Researcher: The target is the probable Fe(2+)-trafficking protein: MSKIFCKKYQTELDALNIAPVPGEKGQYIKDNYSAKAWSDWLDLQTMLINENQLDLSNKENRKWLNDQMEKYLNNSDYQKPSGYIPQ

The starting minibinder is: MRLKRILRRYGEELKEILSSAKSKDEKIRKISALEREVRSVLSDNKELADKLQNVLLVLINIIDEPDDDDDKDLKEALKMFEDIVDEFDDDD

A model of the two together, with the target as the first chain:
């Protein structure tokens, strides 16, 4: 089990085994973020979709979600769903 | 096992959608509908549902914002869907 310095949590955590999305973006995430950071993002993404009732066929909704992901990973201002407790 | 077979059937449906001659917008609508089905059948398994939702969202984004590597990225994302489903087994 390999460890990586996770840019999200600023500490050494378990690395992702495989890139979480295709291409250079996936490799960048795998190289810079822990499995925990990615798992926590997936959980947050679901909450954002549900709370905002986002239609995934809508391109503006998908762009908004990608923006939230970038803000989350960089610890910037992102929308926090009701009841969301950062781990 | 019945749930795993249902999810594998969704993987085959994805292959059919991606290889079809249908418009970009119709493919996106079909994949969006499939995401709703995945979430419905996995109501008791949030983690798996979230992983598959993300892969379906990745597929939609590739179709909607194509680049030079579309075919490669689509195959990789489809493989990700298939691998996630194949790893789903309480006995493993």
């Amino acid at each position: 089990m390999s460890k990586i310095f996770c840019k999200k949590y600023q500490t050494e955590l378990d690395a992702l085994n495989i890139a979480p999305v295709p291409g250079e973006k996936g490799q960048y995430i795998k190289d810079n973020y822990s499995a925990k950071a990615w798992s926590d993002w997936l959980d947050l993404q679901t909450m954002l979709i549900n709370e905002n009732q986002l239609d995934l066929s809508n391109k503006e909704n998908r762009k908004w979600l990608n923006d939230q992901m970038e803000k989350y990973l960089n610890n910037s201002d992102y929308q926090k769903p009701s009841g969301y407790i950062p781990q | 096992m019945r749930l795993k077979r249902i999810l594998r059937r969704y993987g085959e449906e994805l292959k059919e959608i991606l290889s079809s001659a249908k418009s970009k917008d119709e493919k996106i609508r079909k994949i969006s509908a499939l995401e709703r089905e995945v979430r419905s059948v996995l109501s008791d398994n949030k983690e798996l549902a979230d992983k598959l939702q993300n892969v379906l969202l990745v597929l939609i984004n590739i179709i909607d914002e194509p680049d030079d590597d579309d075919d490669k990225d689509l195959k990789e994302a489809l493989k990700m869907f298939e691998d996630i489903v194949d790893e789903f087994d309480d006995d493993d």

Modeller: All structures and outcomes here are computed predictions of the interface, unsupported by any experiment.

Researcher: Binder Asn54 touches target Leu42, and binder Leu57 touches target Arg62. Could Asn54 to Leu with Leu57 to Ile cost the binder some grip?

Modeller: Yes, the predicted grip loosens, so the starting design remains the incumbent. Leu54 meets target Trp38 and Leu42, while Ile57 trades target Arg62 for Leu56. These contacts alone don't explain the loss.

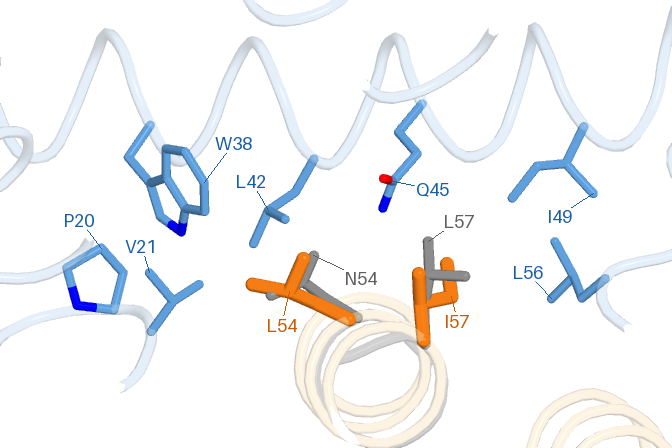
Asn54 to Leu and Leu57 to Ile near target Trp38, Leu42 and Leu56, with old side chains gray, new ones orange and target residues blue. Only one of the repeated predictions is pictured each time, with dashes for its possible hydrogen bonds; the description keeps to bonds found in a majority of the models.

Researcher: From the same starting contacts, what's the effect of Asn54 to Glu with Leu57 to Ile?

Modeller: Positive, by prediction, and this mutant becomes the incumbent. Ile57 again meets target Leu56, while Glu54 touches target Trp38 and Leu42 and hydrogen-bonds to Gln45. Only position 54 separates the two mutants, so glutamate's longer reach or polar tip probably suits this partly polar site better than leucine.

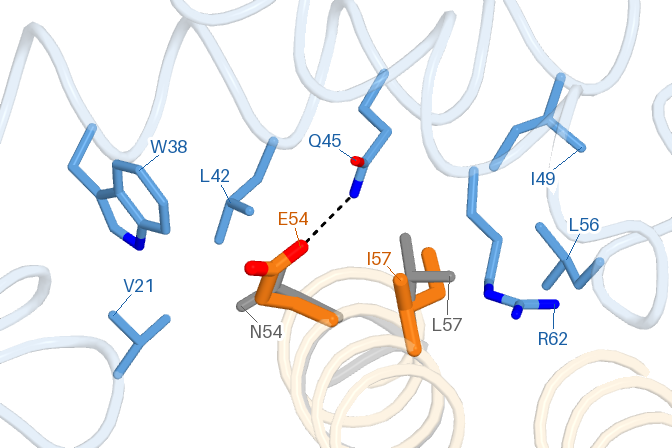
Asn54 to Glu and Leu57 to Ile near target Trp38, Gln45 and Leu56.

Researcher: Binder Met80 lies against target Pro20, Val21 and Pro22. With Met80 to Gln, and that new Glu54 to Lys, would binding get stronger?

Modeller: No, it is predicted to weaken greatly. The binder shifts, Lys54 keeps target Leu42 but swaps Trp38 and Gln45 for a salt bridge to Asp43, and Gln80 leaves the target loop. Lost hydrophobic contact at either site could be responsible.

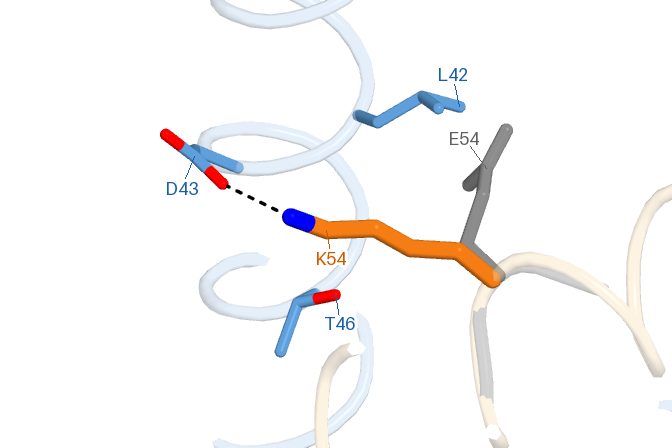
Glu54 to Lys near target Leu42 and Asp43, with the old binder laid onto the new pose.

Researcher: Binder Asn61 hydrogen-bonds to target Arg62, and binder Glu76 touches target Pro22. Do Asn61 to Asp and Glu76 to Trp make the binder stickier?

Modeller: No, about equally sticky as modelled, so neither is kept. Asp61 forms a salt bridge with target Arg62, and Trp76 covers target Ala19 through Pro22. Binder Met80 loses target Val21 and Pro22, however, perhaps cancelling the gains.

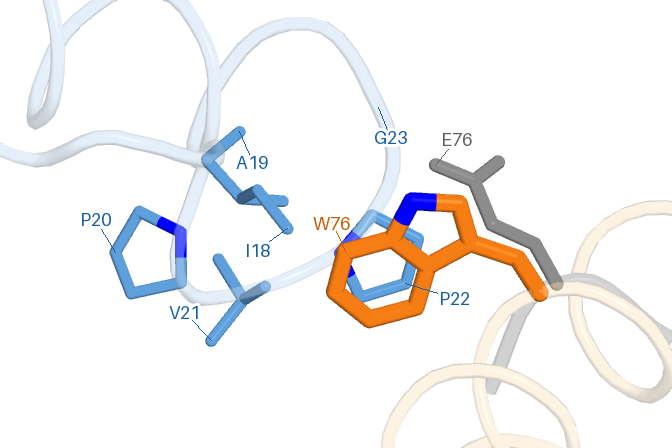
Glu76 to Trp beside the target loop from Ile18 to Gly23.

Researcher: Binder Asp50 hydrogen-bonds to target Thr46, close to the like-charged target Asp43, and binder Ile60 rests on target Arg62. If the incumbent acquires Asp50 to Gln and Ile60 to Val, which way does binding move?

Modeller: Downward, the prediction says. Gln50 touches target Leu42 and bonds to Asp43 instead of Thr46. Val60 retains target Arg62, but binder Glu65 loses its salt bridge to target Lys59. Those lost links may outweigh the relief from repulsion.

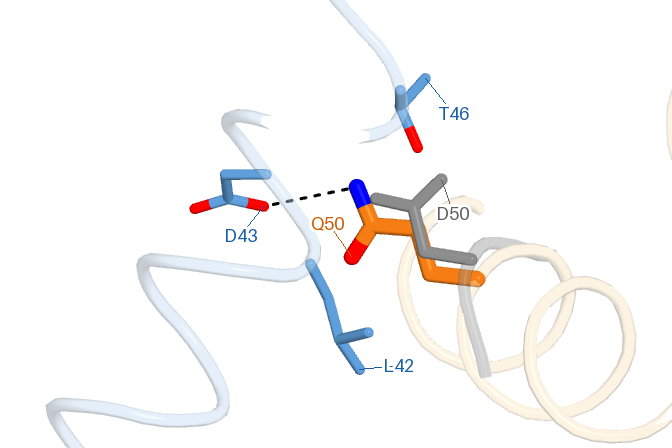
Asp50 to Gln near target Leu42, Asp43 and Thr46.

Researcher: Binder Glu35 touches target Leu56, and binder Asp73 joins Met80 on target Pro22. In what direction, if any, would Glu35 to Arg, Asn61 to Asp, Asp73 to Leu and Met80 to Ile move binding?

Modeller: Upward in the prediction, and all four carry forward. Arg35 keeps target Leu56, Asp61 pairs with target Arg62, Leu73 meets target Pro22, and Ile80 covers target Pro20 through Pro22. Binder Ala77 also reaches that last proline, and binder Glu76 bonds to the target's Gly23 backbone. A greasier seat for the loop and better charge pairing plausibly help, though no substitution is isolated.

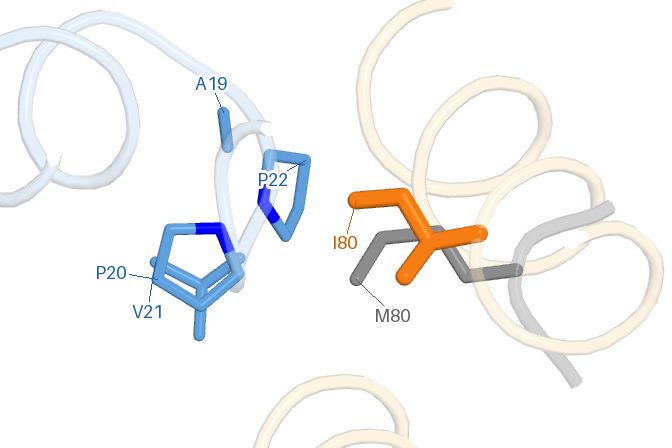
Met80 to Ile beside target Pro20, Val21 and Pro22.

Researcher: Binder Lys46 pairs with target Asp43, while binder Gln53 and Glu54 bond to target Thr46 and Gln45 respectively. Could Lys46 to Ser, Gln53 to Thr and Glu54 to Ser, plus Ile60 to Leu beside target Arg62, cost some grip?

Modeller: Yes, the modelled grip loosens. Leu60 keeps its partner, but Ser46 and Thr53 lose steady contact, and Ser54 only grazes the target. The shorter side chains probably cannot span the gap.

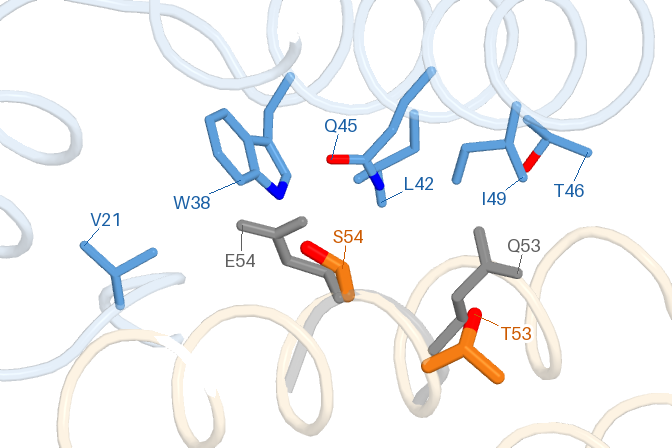
Glu54 to Ser and Gln53 to Thr near target Trp38, Gln45 and Thr46.

Researcher: What's the effect of Asp50 to Glu, at the bond to target Thr46, with Ile60 to Phe, against target Arg62?

Modeller: Negative, as computed. Glu50 keeps that bond and adds target Leu42, but remains near target Asp43. Phe60 contacts target Leu56 and Arg62. Binder Gln53 loses its bond to target Thr46, suggesting that added bulk disturbs neighbours.

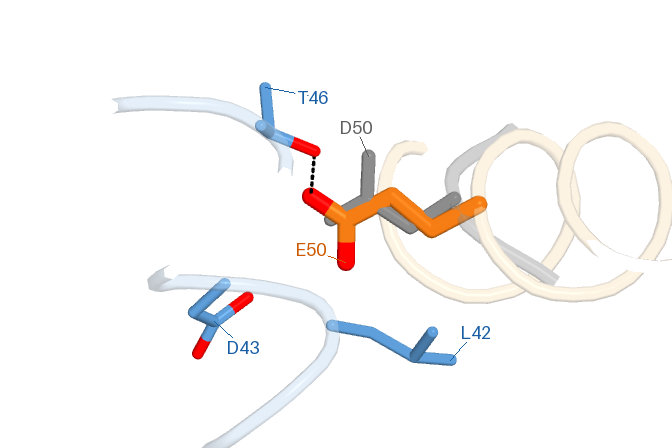
Asp50 to Glu near target Leu42, Asp43 and Thr46.

Researcher: Binder Glu47 only brushes target Ser39, while binder Glu54 now contacts target Val21, Trp38, Leu42 and Gln45. Would Glu47 to Ser with Glu54 to Met strengthen binding?

Modeller: No, predicted binding stays about the same, and the incumbent stands. Ser47 makes no lasting contact. Met54 gives up the hydrogen bond but keeps the hydrophobic partners, so reaching that patch may matter more than the bond.

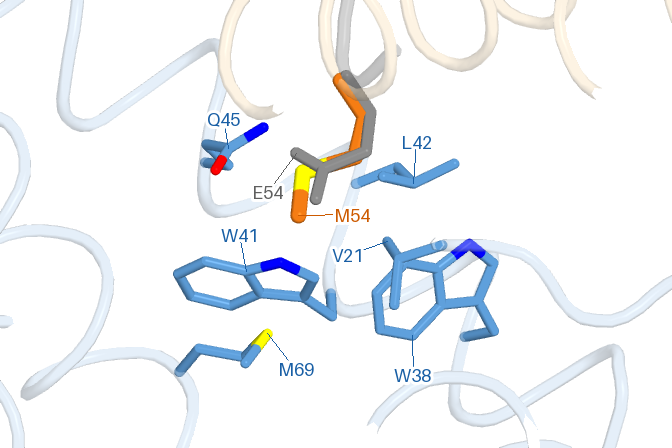
Glu54 to Met near target Val21, Trp38, Leu42 and Gln45.

Researcher: Binder Ile62 just skims target Pro22. Does Ile62 to Leu, with Glu54 to Arg on that same patch, make the binder stickier?

Modeller: No, about equally sticky by prediction, and neither is kept. Leu62 has no stable partner. Arg54 preserves the packing and hydrogen-bonds to target Gln45 and Asn66. Tolerance of a reversed charge suggests that length counts for more here.

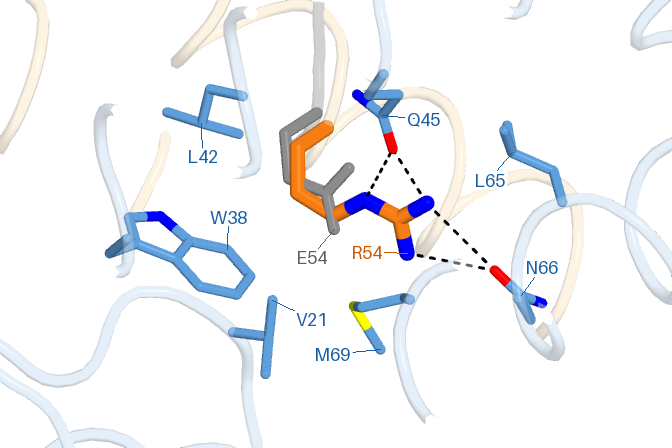
Glu54 to Arg near target Trp38, Gln45 and Asn66.

Researcher: Binder Lys51 grazes target Leu42, Gln53 bonds to target Thr46, Ile57 touches target Leu56 and Arg62, and Ala77 meets target Pro22. Given Lys51 to Tyr, Gln53 to Tyr, Ile57 to Tyr and Ala77 to Asn, which way would binding move?

Modeller: Steeply downward, as modelled. Tyr51 finds target Ile18, Tyr53 and Tyr57 form hydrogen bonds, and Asn77 keeps its proline contact. But the binder repositions, and its Lys46 and Asp50 lose their links to target Asp43 and Thr46. The rings may be too bulky for the original fit.

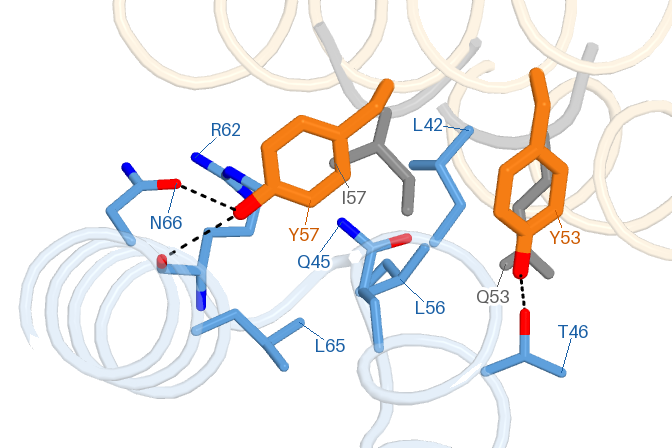
Ile57 to Tyr and Gln53 to Tyr near target Thr46, Arg62 and Asn66.

Researcher: Binder Arg35 leans on target Leu56, and binder Arg39 lightly touches target Thr46. Where, if anywhere, would Arg35 to Gln and Arg39 to Ile move binding?

Modeller: Downward, by prediction. Gln35 keeps target Leu56, and Ile39 loses an already faint contact. Such small contact changes leave the decline unexplained.

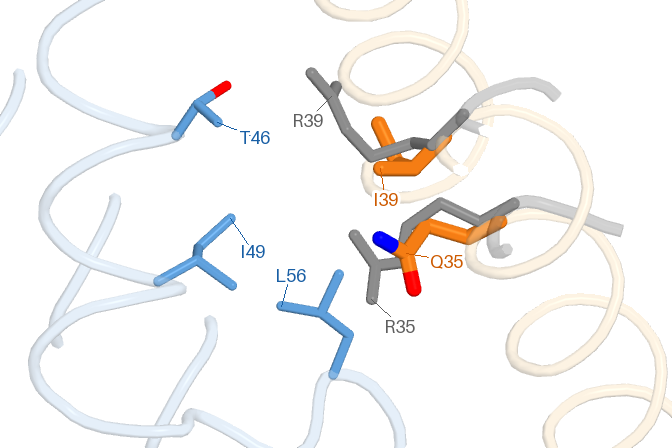
Arg35 to Gln and Arg39 to Ile near target Thr46, Ile49 and Leu56.

Researcher: Could Ile60 to Gln, against target Arg62, and Ala77 to Tyr, against target Pro22, cost the binder grip?

Modeller: Yes, the predicted grip loosens sharply. Gln60 keeps its partner, and Tyr77 touches target Val21 and Pro22 and bonds to the Pro20 backbone. Binder Glu54 and Glu76 lose packing against that loop, so tyrosine may crowd it, though Gln60 could also contribute.

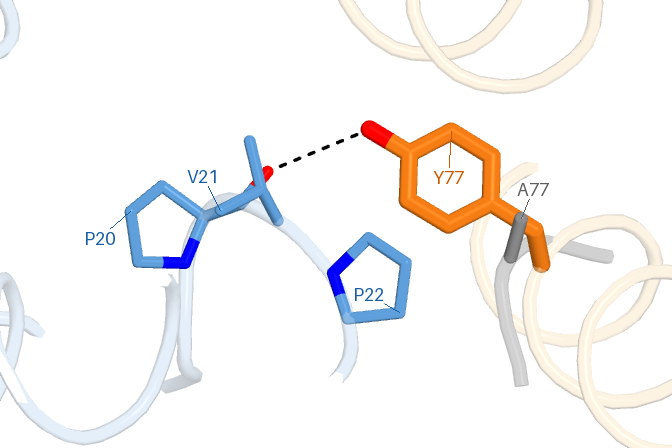
Ala77 to Tyr beside target Pro20, Val21 and Pro22.

Researcher: Binder Arg35 and Ile57 share target Leu56, Lys46 pairs with target Asp43, and Ile80 covers the target's proline loop. What's the effect of Arg35 to Lys, Lys46 to Asn, Ile57 to Trp and Ile80 to Leu?

Modeller: Strongly negative in the prediction. The binder cannot be placed reliably, so there are no contacts to interpret. Losing a salt bridge while inserting a large ring is one possible cause.

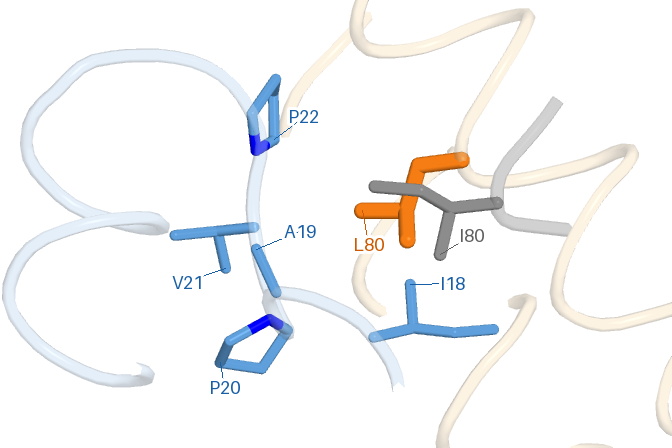
Ile80 to Leu with target Ile18 through Pro22.

Researcher: Binder Asp50 still bonds to target Thr46 beside Asp43, and binder Asp83 has no regular partner. Would Asp50 to Asn with Asp83 to Thr strengthen binding?

Modeller: Yes, it is expected to get stronger, and this mutant becomes the incumbent. Asn50 touches target Leu42 and hydrogen-bonds to both Asp43 and Thr46, while Thr83 reaches target Ile18. Asparagine probably turns repulsion into a bond without adding length, although either substitution could supply the gain.

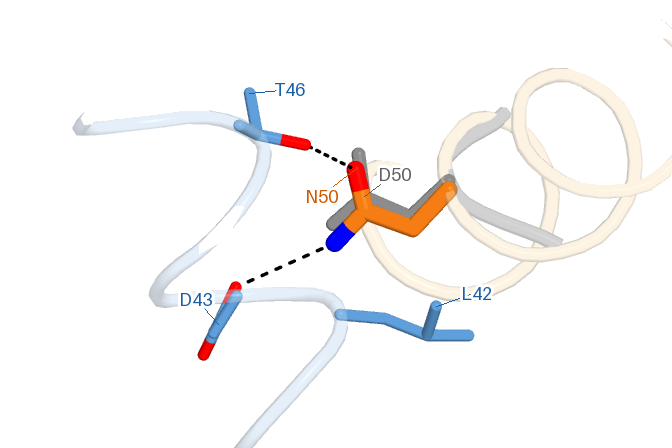
Asp50 to Asn near target Leu42, Asp43 and Thr46.

Researcher: Binder Glu65 touches target Lys59. Does Glu65 to Asp, with that hydrogen-bonding Asn50 to Ile, make the binder stickier?

Modeller: No, far less sticky as computed. Ile50 keeps only target Leu42, Asp65 disengages, and binder Lys46 and Gln53 lose their polar links. Isoleucine's side chain cannot hydrogen-bond, which may help unravel this network.

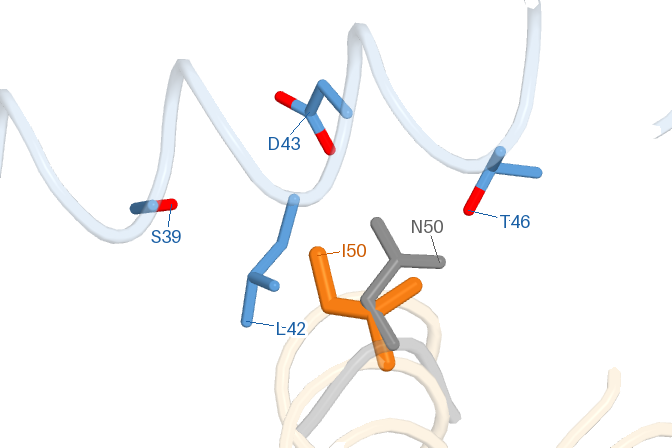
Asn50 to Ile near target Leu42, Asp43 and Thr46.

Researcher: Binder Glu16 has no settled target contact, and binder Lys46 pairs with target Asp43. If the incumbent acquires Glu16 to Ala and Lys46 to Arg, where does binding go?

Modeller: Probably nowhere; the prediction is flat, so neither is kept. Ala16 stays uninvolved and Arg46 preserves the salt bridge, suggesting that either positive side chain serves.

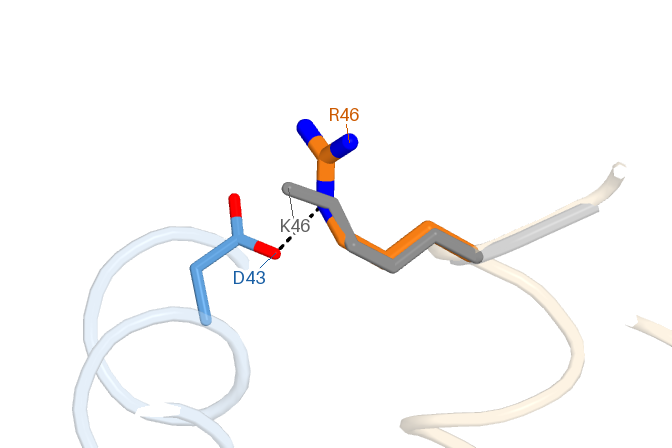
Lys46 to Arg beside target Asp43.

Researcher: Which design is best overall?

Modeller: The one carrying Arg35, Asn50, Glu54, Ile57, Asp61, Leu73, Ile80 and Thr83. It is predicted to bind far better than the start, with a confidently modelled interface: MRLKRILRRYGEELKEILSSAKSKDEKIRKISALRREVRSVLSDNKELANKLQEVLIVLIDIIDEPDDDDDKLLKEALKIFETIVDEFDDDD

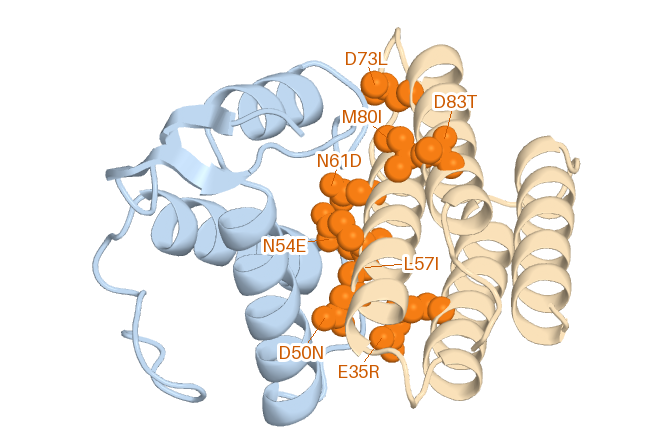
The final complex, with the target pale blue, the binder pale orange and side chains that differ from the start as orange spheres.

Researcher: What does this target want from a binder?

Modeller: The predictions favor an interface carried mainly by the binder's third and fourth helices. Facing target Asp43 and Thr46, they favor a positive residue at binder position 46, a short neutral amide at 50 and glutamine at 53. Binder position 54 suits a long side chain that lies across target Val21, Trp38 and Leu42, as Glu, Met and Arg do. Target Arg62 is best surrounded by binder isoleucines at 57 and 60 and aspartates at 61 and 64. The target's loop from Ile18 to Pro22 suits the largely nonpolar surface of binder Leu73, Ala77, Ile80 and Thr83.

They disfavor aromatic bulk at binder positions 57, 60 and 77, shortening the side chains at 46, 53 and 54, a longer or purely hydrophobic residue at 50, and a polar one at 80. Because the substitutions come in groups, most of these preferences remain inferences.